User: What surface of the target does the binder cover?

Reply: The target is the Thil AANH domain-containing protein of a Candidatus Woesearchaeota archaeon, possibly just one domain of it. The binder, a nanobody, covers a patch of helices, loops and a bit of strand, mixing hydrophobic and charged side chains. All structures and binding changes here are computed, not measured.

User: Here are the sequences, each numbered sequentially.

Target: MHKALCLISGGYDSPVASSIIKERFEPIALHFSIQPFTDSKPELKTKNICKLLGIKKIYVISAGKLFAEIVNKCNHRYYYVLSKRLMLRIAEKIARKERCSFIVTGESLGQVSSQTLDNLTLIDKAAKLTVLRPLLAYDKNEIISMSKDLCLYEISTGPEVCDRLGPKNPKTRCNEKSIKEEERKLSIPNLVSNGVKNAKCEYIH

Starting binder: QVQLVESGGGLVQAGGSLRLSCAASGSISNIILEGWYRQAPGKQRELVAAIDFLGRINYADSVKGRFTLSRDNAKNTVYLQMNSLKPEDTAVYYCNVFSRGTYWGQGTQVTVSS

Structure prediction before any mutation:
């Protein structure tokens, strides 16, 4: 069975996406932690979700410093696209190490103002591996219903990690030129290398 | 119920070409991934080529540059153009559509003689 690297947060979207994927692919979890900006609850919640889903391997990346560099050096309105592109670059390195064929996210169109088709396309271009978005065309009520059917809803409630650092008025339609200009303010290779180097692999029993 | 029907398989000499077709009998909503897998005797089914909702195509390393995946949305049909075929490409080729559930064709045999 082909493997897929599933990005899992403390929200209910990514666990539902992972549950769909595990029917076809062997899932490996990846969680981006922003401690010390948050406590350990999102990470612990993610590990419990993995246990519930039968996902036996998780990578945890301490990413608070990486995301803070984006906040400090870049136009904050682009934070969503920039941080997601960095996450995919790091995820691709781990996915290739684990011989995953796909990266998986819980993203859907229009669920939040920054999850537009234009933005998702720009995010996707940060990685060469195919990113699967099982929930892309589902609305929020459908995703919540699936989460409840899987008994994931109650364990998954609470804010996502990325919301702590995001802007109040994110750019809803970024263009590639602007994103590349903002990325030139960063040392993307160093940020990716540091993210991968700091990744901890844990096994869920 | 939607069915996937493959065609275009057969026997061909090494260096030859084949074009596989996969037609869906109806609409499938919320497609995550669609394309082709193959299974040689005694081996696991492996990805050959697949296209996602955003149009990105993923090819297995062993077929890159030789195989081309395409889709005709008007005909609900996915094609696999296989060029420069090698004996190692001998397998049963399966059309697949992955949505909330998964749909498989019955498979078409491709045999490449040396």
């Amino acid at each position: 069975m082909h493997k897929a690297l599933c990005l899992i947060s403390g929200g209910y979207d990514s666990p539902v996406a992972s549950s769909i994927i595990k029917e076809r692919f062997e899932p490996i979890a990846l969680h981006f932690s922003i401690q010390p900006f948050t406590d350990s609850k999102p990470e612990l919640k993610t590990k419990n979700i993995c246990k519930l889903l039968g996902i036996k391997k998780i990578y945890v990346i301490s990413a608070g410093k990486l995301f803070a560099e984006i906040v400090n050096k870049c136009n904050h309105r682009y934070y969503y696209v920039l941080s997601k592109r960095l996450m995919l670059r790091i995820a691709e390195k781990i996915a290739r190490k684990e011989r995953c064929s796909f990266i998986v996210t819980g993203e859907s169109l229009g669920q939040v103002s920054s999850q537009t088709l234009d933005n998702l396309t720009l995010i996707d271009k940060a990685a060469k591996l195919t990113v699967l978005r099982p929930l892309l065309a589902y609305d929020k009520n459908e995703i919540i219903s699936m989460s409840k059917d899987l008994c994931l809803y109650e364990i998954s409630t609470g804010p996502e990690v990325c919301d702590r650092l995001g802007p109040k008025n994110p750019k809803t339609r970024c263009n590639e030129k602007s994103i590349k200009e903002e990325e030139r303010k960063l040392s993307i290779p160093n940020l990716v290398s540091n993210g991968v180097k700091n990744a901890k692999c844990e096994y869920i029993h | 119920q939607v069915q996937l029907v493959e065609s275009g398989g057969g026997l061909v000499q090494a260096g030859g070409s084949l074009r596989l077709s996969c037609a869906a009998s109806g609409s499938i909503s919320n497609i995550i991934l669609e394309g082709w897998y193959r299974q040689a005797p005694g081996k696991q089914r492996e990805l050959v080529a697949a296209i996602d909702f955003l149009g990105r195509i993923n090819y297995a390393d062993s077929v890159k540059g030789r195989f081309t995946l395409s889709r005709d949305n008007a005909k609900n049909t996915v094609y696999l153009q296989m060029n420069s075929l090698k004996p190692e490409d001998t397998a049963v080729y399966y059309c697949n559509v992955f949505s909330r559930g998964t749909y498989w064709g019955q498979g078409t045999q491709v045999t490449v003689s040396s």

Each design edits the template, meaning the best binder so far. Might the variant with F to W at position 98, in CDR3, be expected to bind more poorly?

Reply: No; it should bind better, and it becomes the template. F98 lies against the target's I20, I21, R24 and F25. Tryptophan keeps I21 and R24 and trades the others for P134. Its broader ring may cover this largely hydrophobic patch better.

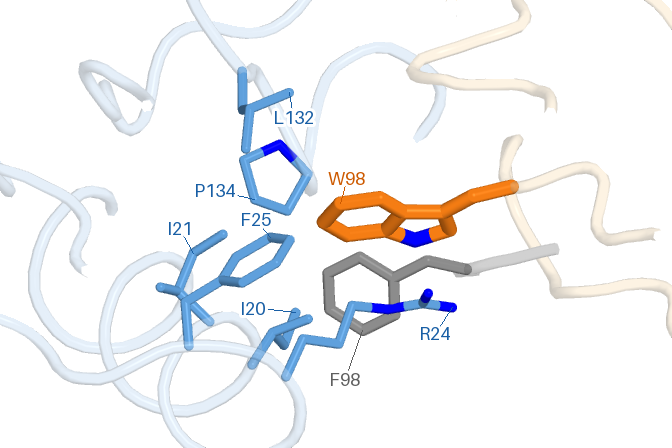
F to W at position 98 near I21, R24 and P134, with the old side chain gray, the new one orange and target residues blue. Here and below, any dashes link polar atoms that lie close in one sampled model; the discussion ignores those that don't recur across predictions.

User: Suppose D to R at position 52 and Y to K at position 59 were introduced into CDR2. What would happen to binding?

Reply: It would probably weaken greatly, and no reliable pose emerges. D52 hydrogen-bonds to the target's T130, while Y59 only grazes H2. Arginine may be too long to fit there, but either edit could be responsible.

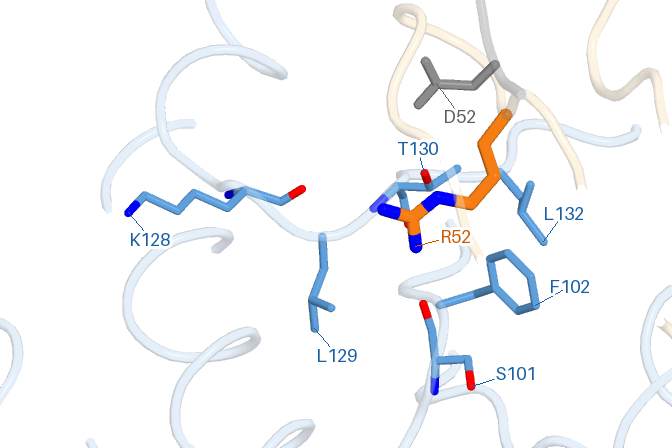
D to R at position 52, laid onto the template's pose near K128, T130 and L132.

User: What is the expected affinity change for N to S at position 96, in CDR3?

Reply: A decrease. N96 lightly touches the target's R24, whereas the shorter serine makes no lasting contact. The binder's Y37 also loses its hydrogen bond to R24, so asparagine may help organize the groups around that arginine.

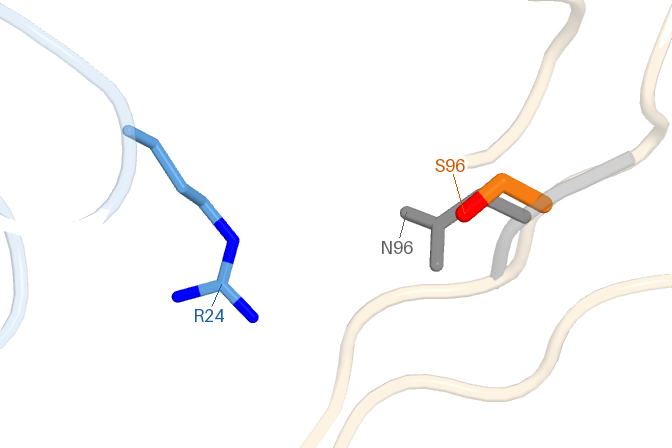
N to S at position 96, beside the target's R24.

User: Might R to W at position 56, in CDR2, be expected to weaken binding?

Reply: Yes, far poorer binding is expected, with no dependable pose. R56 forms a salt bridge with the target's D124 and hydrogen-bonds to the backbone of D124, A127 and L129. A rigid, uncharged ring probably cannot replace that network.

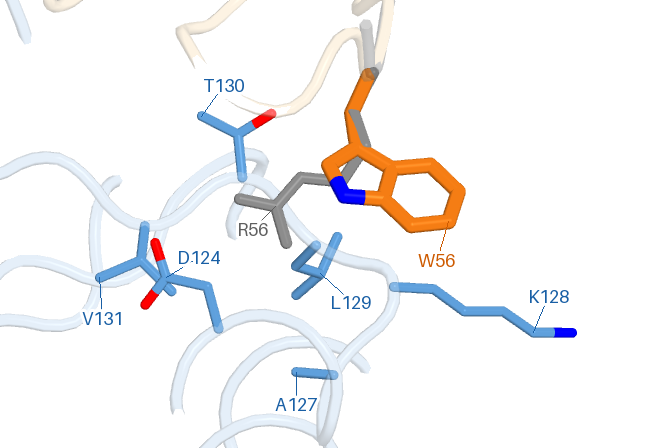
R to W at position 56, overlaid on the template's pose near D124, A127 and L129.

User: Suppose position 52 went from D to S. What would binding do?

Reply: It would likely improve, making this the template. Aspartate's hydrogen bond to the target's T130 gives way to a faint touch on T130 and V131. A small neutral residue may be easier to bury than a charged one, especially near the target's acidic D124.

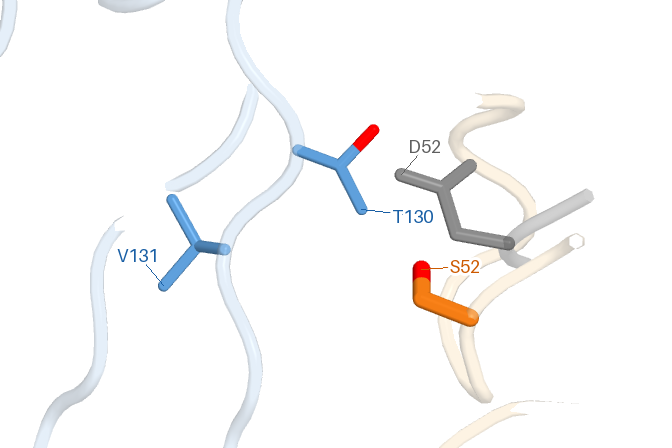
D to S at position 52, beside T130 and V131.

User: What affinity change is expected for R to K at position 56 with N to R at position 58?

Reply: None to speak of, so the template stays. Lysine keeps the salt bridge to the target's D124 and the backbone bond to A127. R58, like asparagine, bonds to S101 and rests on F102. The pose shifts, but similar chemistry seems to do the same jobs.

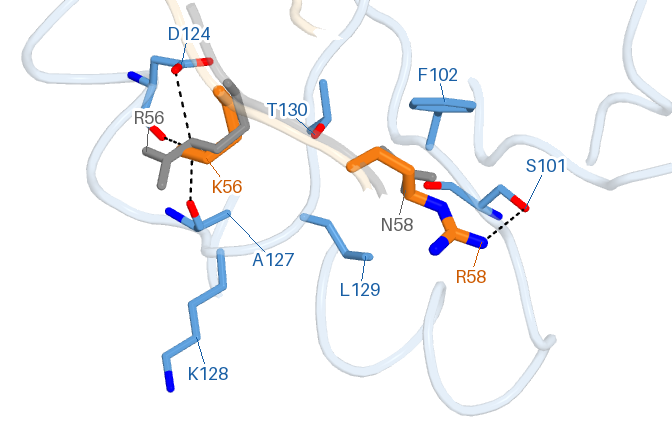
R to K at position 56 and N to R at position 58, near S101, F102, D124 and A127.

User: Might N to R at position 96 with R to Q at position 100, both in CDR3, be expected to bind more poorly?

Reply: Yes, much more poorly, with no trustworthy pose predicted. In the template, N96 hydrogen-bonds to the target's R24, and R100 rests on Y138 and pairs with E142. The edits plausibly set one positive charge against another and remove a salt bridge, though their effects cannot be separated.

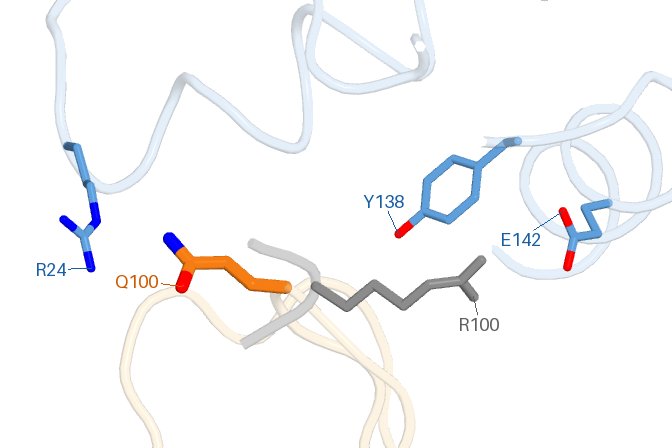
R to Q at position 100, with the target's R24, Y138 and E142.

User: Suppose CDR3 took T to S at position 102. What would happen?

Reply: Probably little change in binding, and the template is kept. Both residues hydrogen-bond to the target's R24, so threonine's extra methyl seems dispensable.

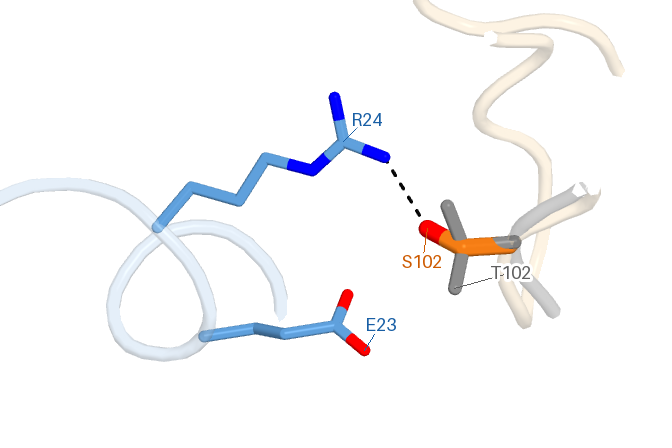
T to S at position 102, near the target's E23 and R24.

User: What is the expected affinity change for L to I at position 33, in CDR1?

Reply: A decrease. Both isomers sit against the target's F102 and L132, although the binder's N58 loses its bond to the S101 backbone. Branching nearer the backbone may fit less well, but the contacts say little.

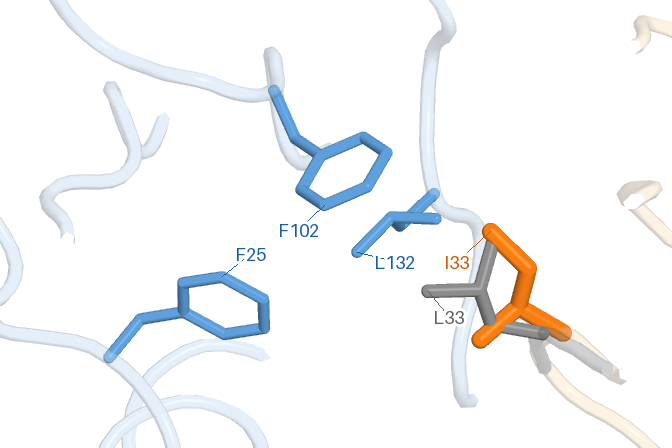
L to I at position 33, near F25, F102 and L132.

User: Might L to T at position 54, in CDR2, be expected to bind more poorly?

Reply: Yes, poorer binding is expected. Leucine lies against the target's L120 and D124. Threonine gains a hydrogen bond to D124 but loses L120, suggesting that the hydrophobic contact is worth more.

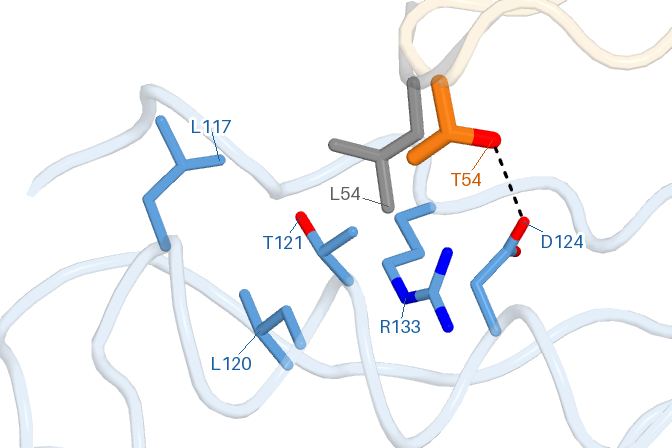
L to T at position 54, near L120 and D124.

User: Suppose position 54 went from L to I instead. What then?

Reply: Binding would probably weaken. Isoleucine keeps the target's L120 and D124 and adds T121, while the binder's L47 loses F102 and its T102 loses R24. Hydrophobicity alone seems insufficient: like threonine, isoleucine branches near the backbone, which may suit this spot less well.

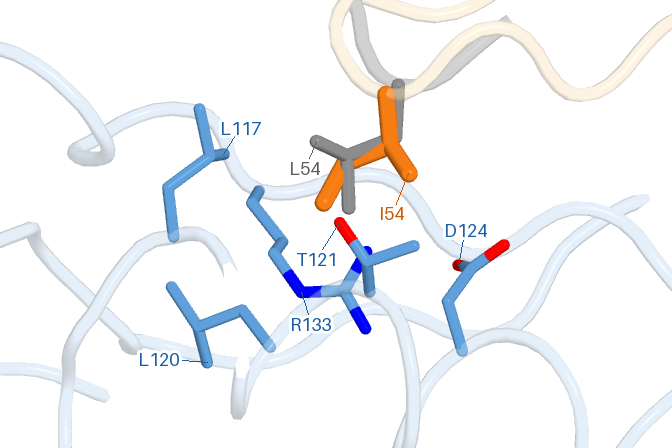
L to I at position 54, near L120, T121 and D124.

User: What affinity change is expected for W to H at position 98?

Reply: A decrease. In this template, tryptophan spans the target's I20, I21, R24 and F25. Histidine holds only I21 and R24, and the binder's R100 loses its salt bridge to E142. The smaller, more polar ring probably underfills the patch.

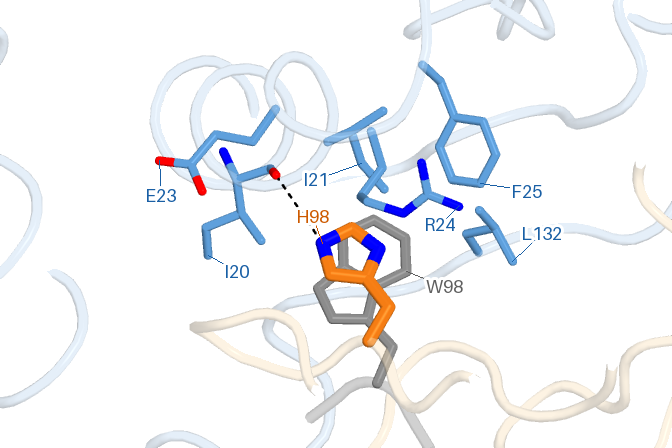
W to H at position 98, near I20, I21, R24 and F25.

User: Might I to F at position 32, in CDR1, with S to N at position 99, in CDR3, be expected to bind more poorly?

Reply: No; it should bind better, and it becomes the template. I32 touches the target's L132 and P134; phenylalanine gives up L132 but reaches I20, I21 and R133. N99 just brushes Y138, where serine had no stable contact. Wider hydrophobic coverage is a plausible cause, though neither edit is seen alone.

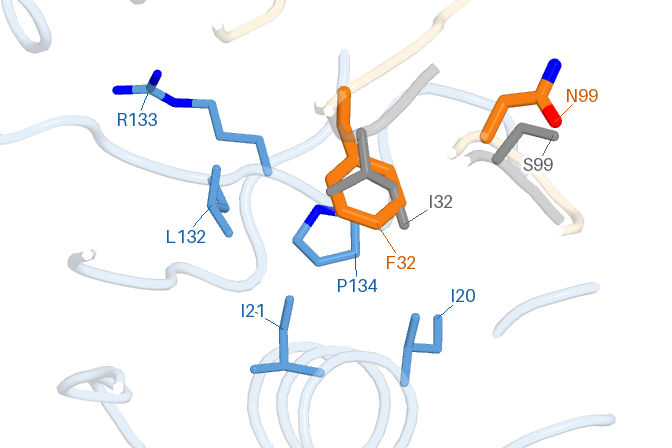
I to F at position 32 and S to N at position 99, with I20, I21, R133 and P134.

User: Suppose I to H at position 57 were introduced into CDR2. What would happen to binding?

Reply: It would probably weaken sharply. Isoleucine hardly meets the target's T130, whereas histidine makes a backbone hydrogen bond to it. The neighbouring R56 slips off K128 and T130 but gains a salt bridge to D124. These contacts do not explain so large a drop.

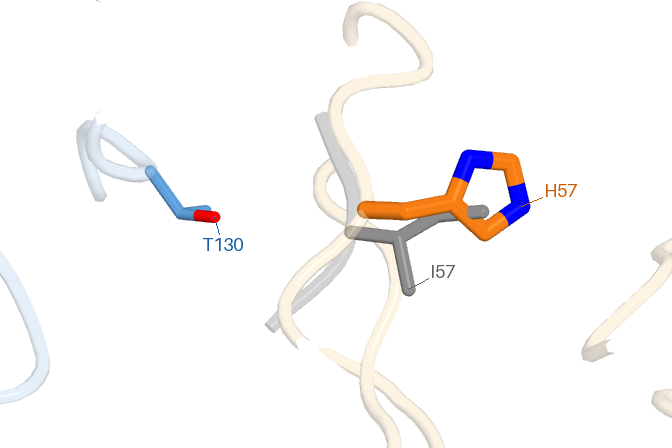
I to H at position 57, beside T130.

User: What is the expected affinity change for L to P at position 33 with F to T at position 53, in CDR2?

Reply: A large decrease, with no credible pose. L33 nestles against the target's F25, F102 and L132, and F53 against L136. Both edits shrink hydrophobic side chains, and proline may distort the backbone, so either could be the cause.

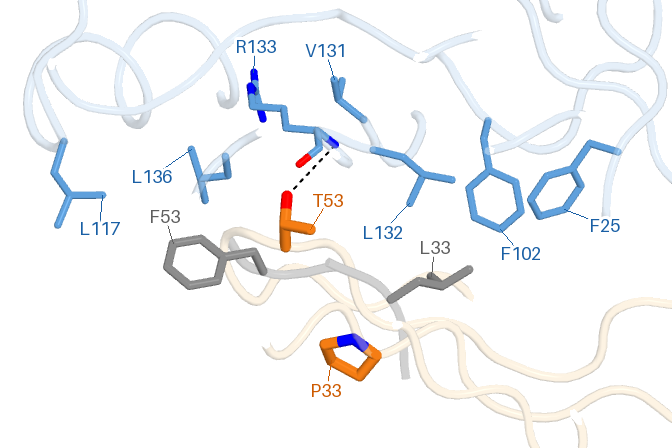
L to P at position 33 and F to T at position 53, with F25, F102, L132 and L136.

User: Might L to F at position 33 with L to P at position 54 be expected to bind more poorly?

Reply: Yes, far poorer binding is expected. F33 keeps leucine's partners on the target, but P54 loses L120 and retains only D124. The binder's F32 and L47 also lose contacts. Crowding at 33 or a strained CDR2 could each contribute.

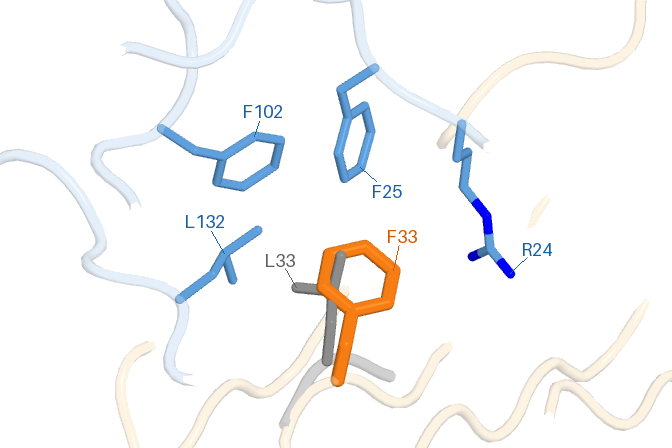
L to F at position 33, near F25, F102 and L132.

User: Which design comes out best overall?

Reply: The one combining I to F at position 32, D to S at position 52, F to W at position 98 and S to N at position 99. It has a confidently modelled interface and is predicted to bind far better than the start.

Final binder: QVQLVESGGGLVQAGGSLRLSCAASGSISNIFLEGWYRQAPGKQRELVAAISFLGRINYADSVKGRFTLSRDNAKNTVYLQMNSLKPEDTAVYYCNVWNRGTYWGQGTQVTVSS

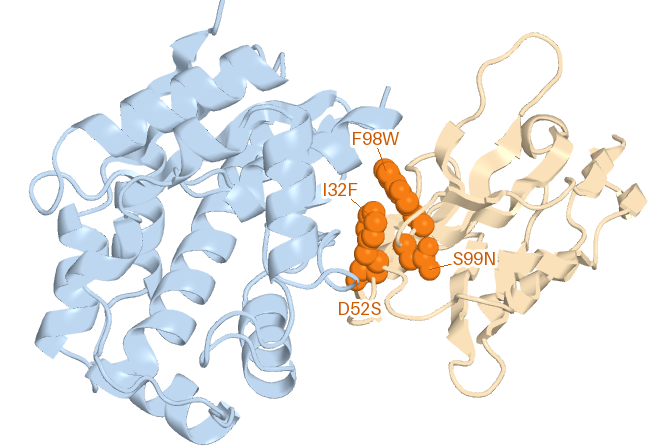
The final complex, with the target pale blue, the binder pale orange and side chains that differ from the start as orange spheres.

User: So what does this target want from a binder?

Reply: The predictions favor broad aromatic cover around the target's I20, I21, F25 and P134, supplied by tryptophan at binder position 98 and probably phenylalanine at 32. They favor leucine at 33, against F102 and L132, and at 54, against L120. Position 52 does best small and neutral, while 56 suits a long, positive side chain near D124 and the adjoining loop backbone.

The target's R24 takes hydrogen bonds from the binder's Y37, N96 and threonine or serine at 102. The binder's F53 on L136 and R100 beside E142 look worth keeping, though neither is changed alone.

The predictions disfavor isoleucine at 33 or 54, threonine at 54, tryptophan at 56, serine at 96 and histidine at 57 or 98. Arginine at 52 or 96 and proline at 33 or 54 are also suspect, but appear only in paired edits.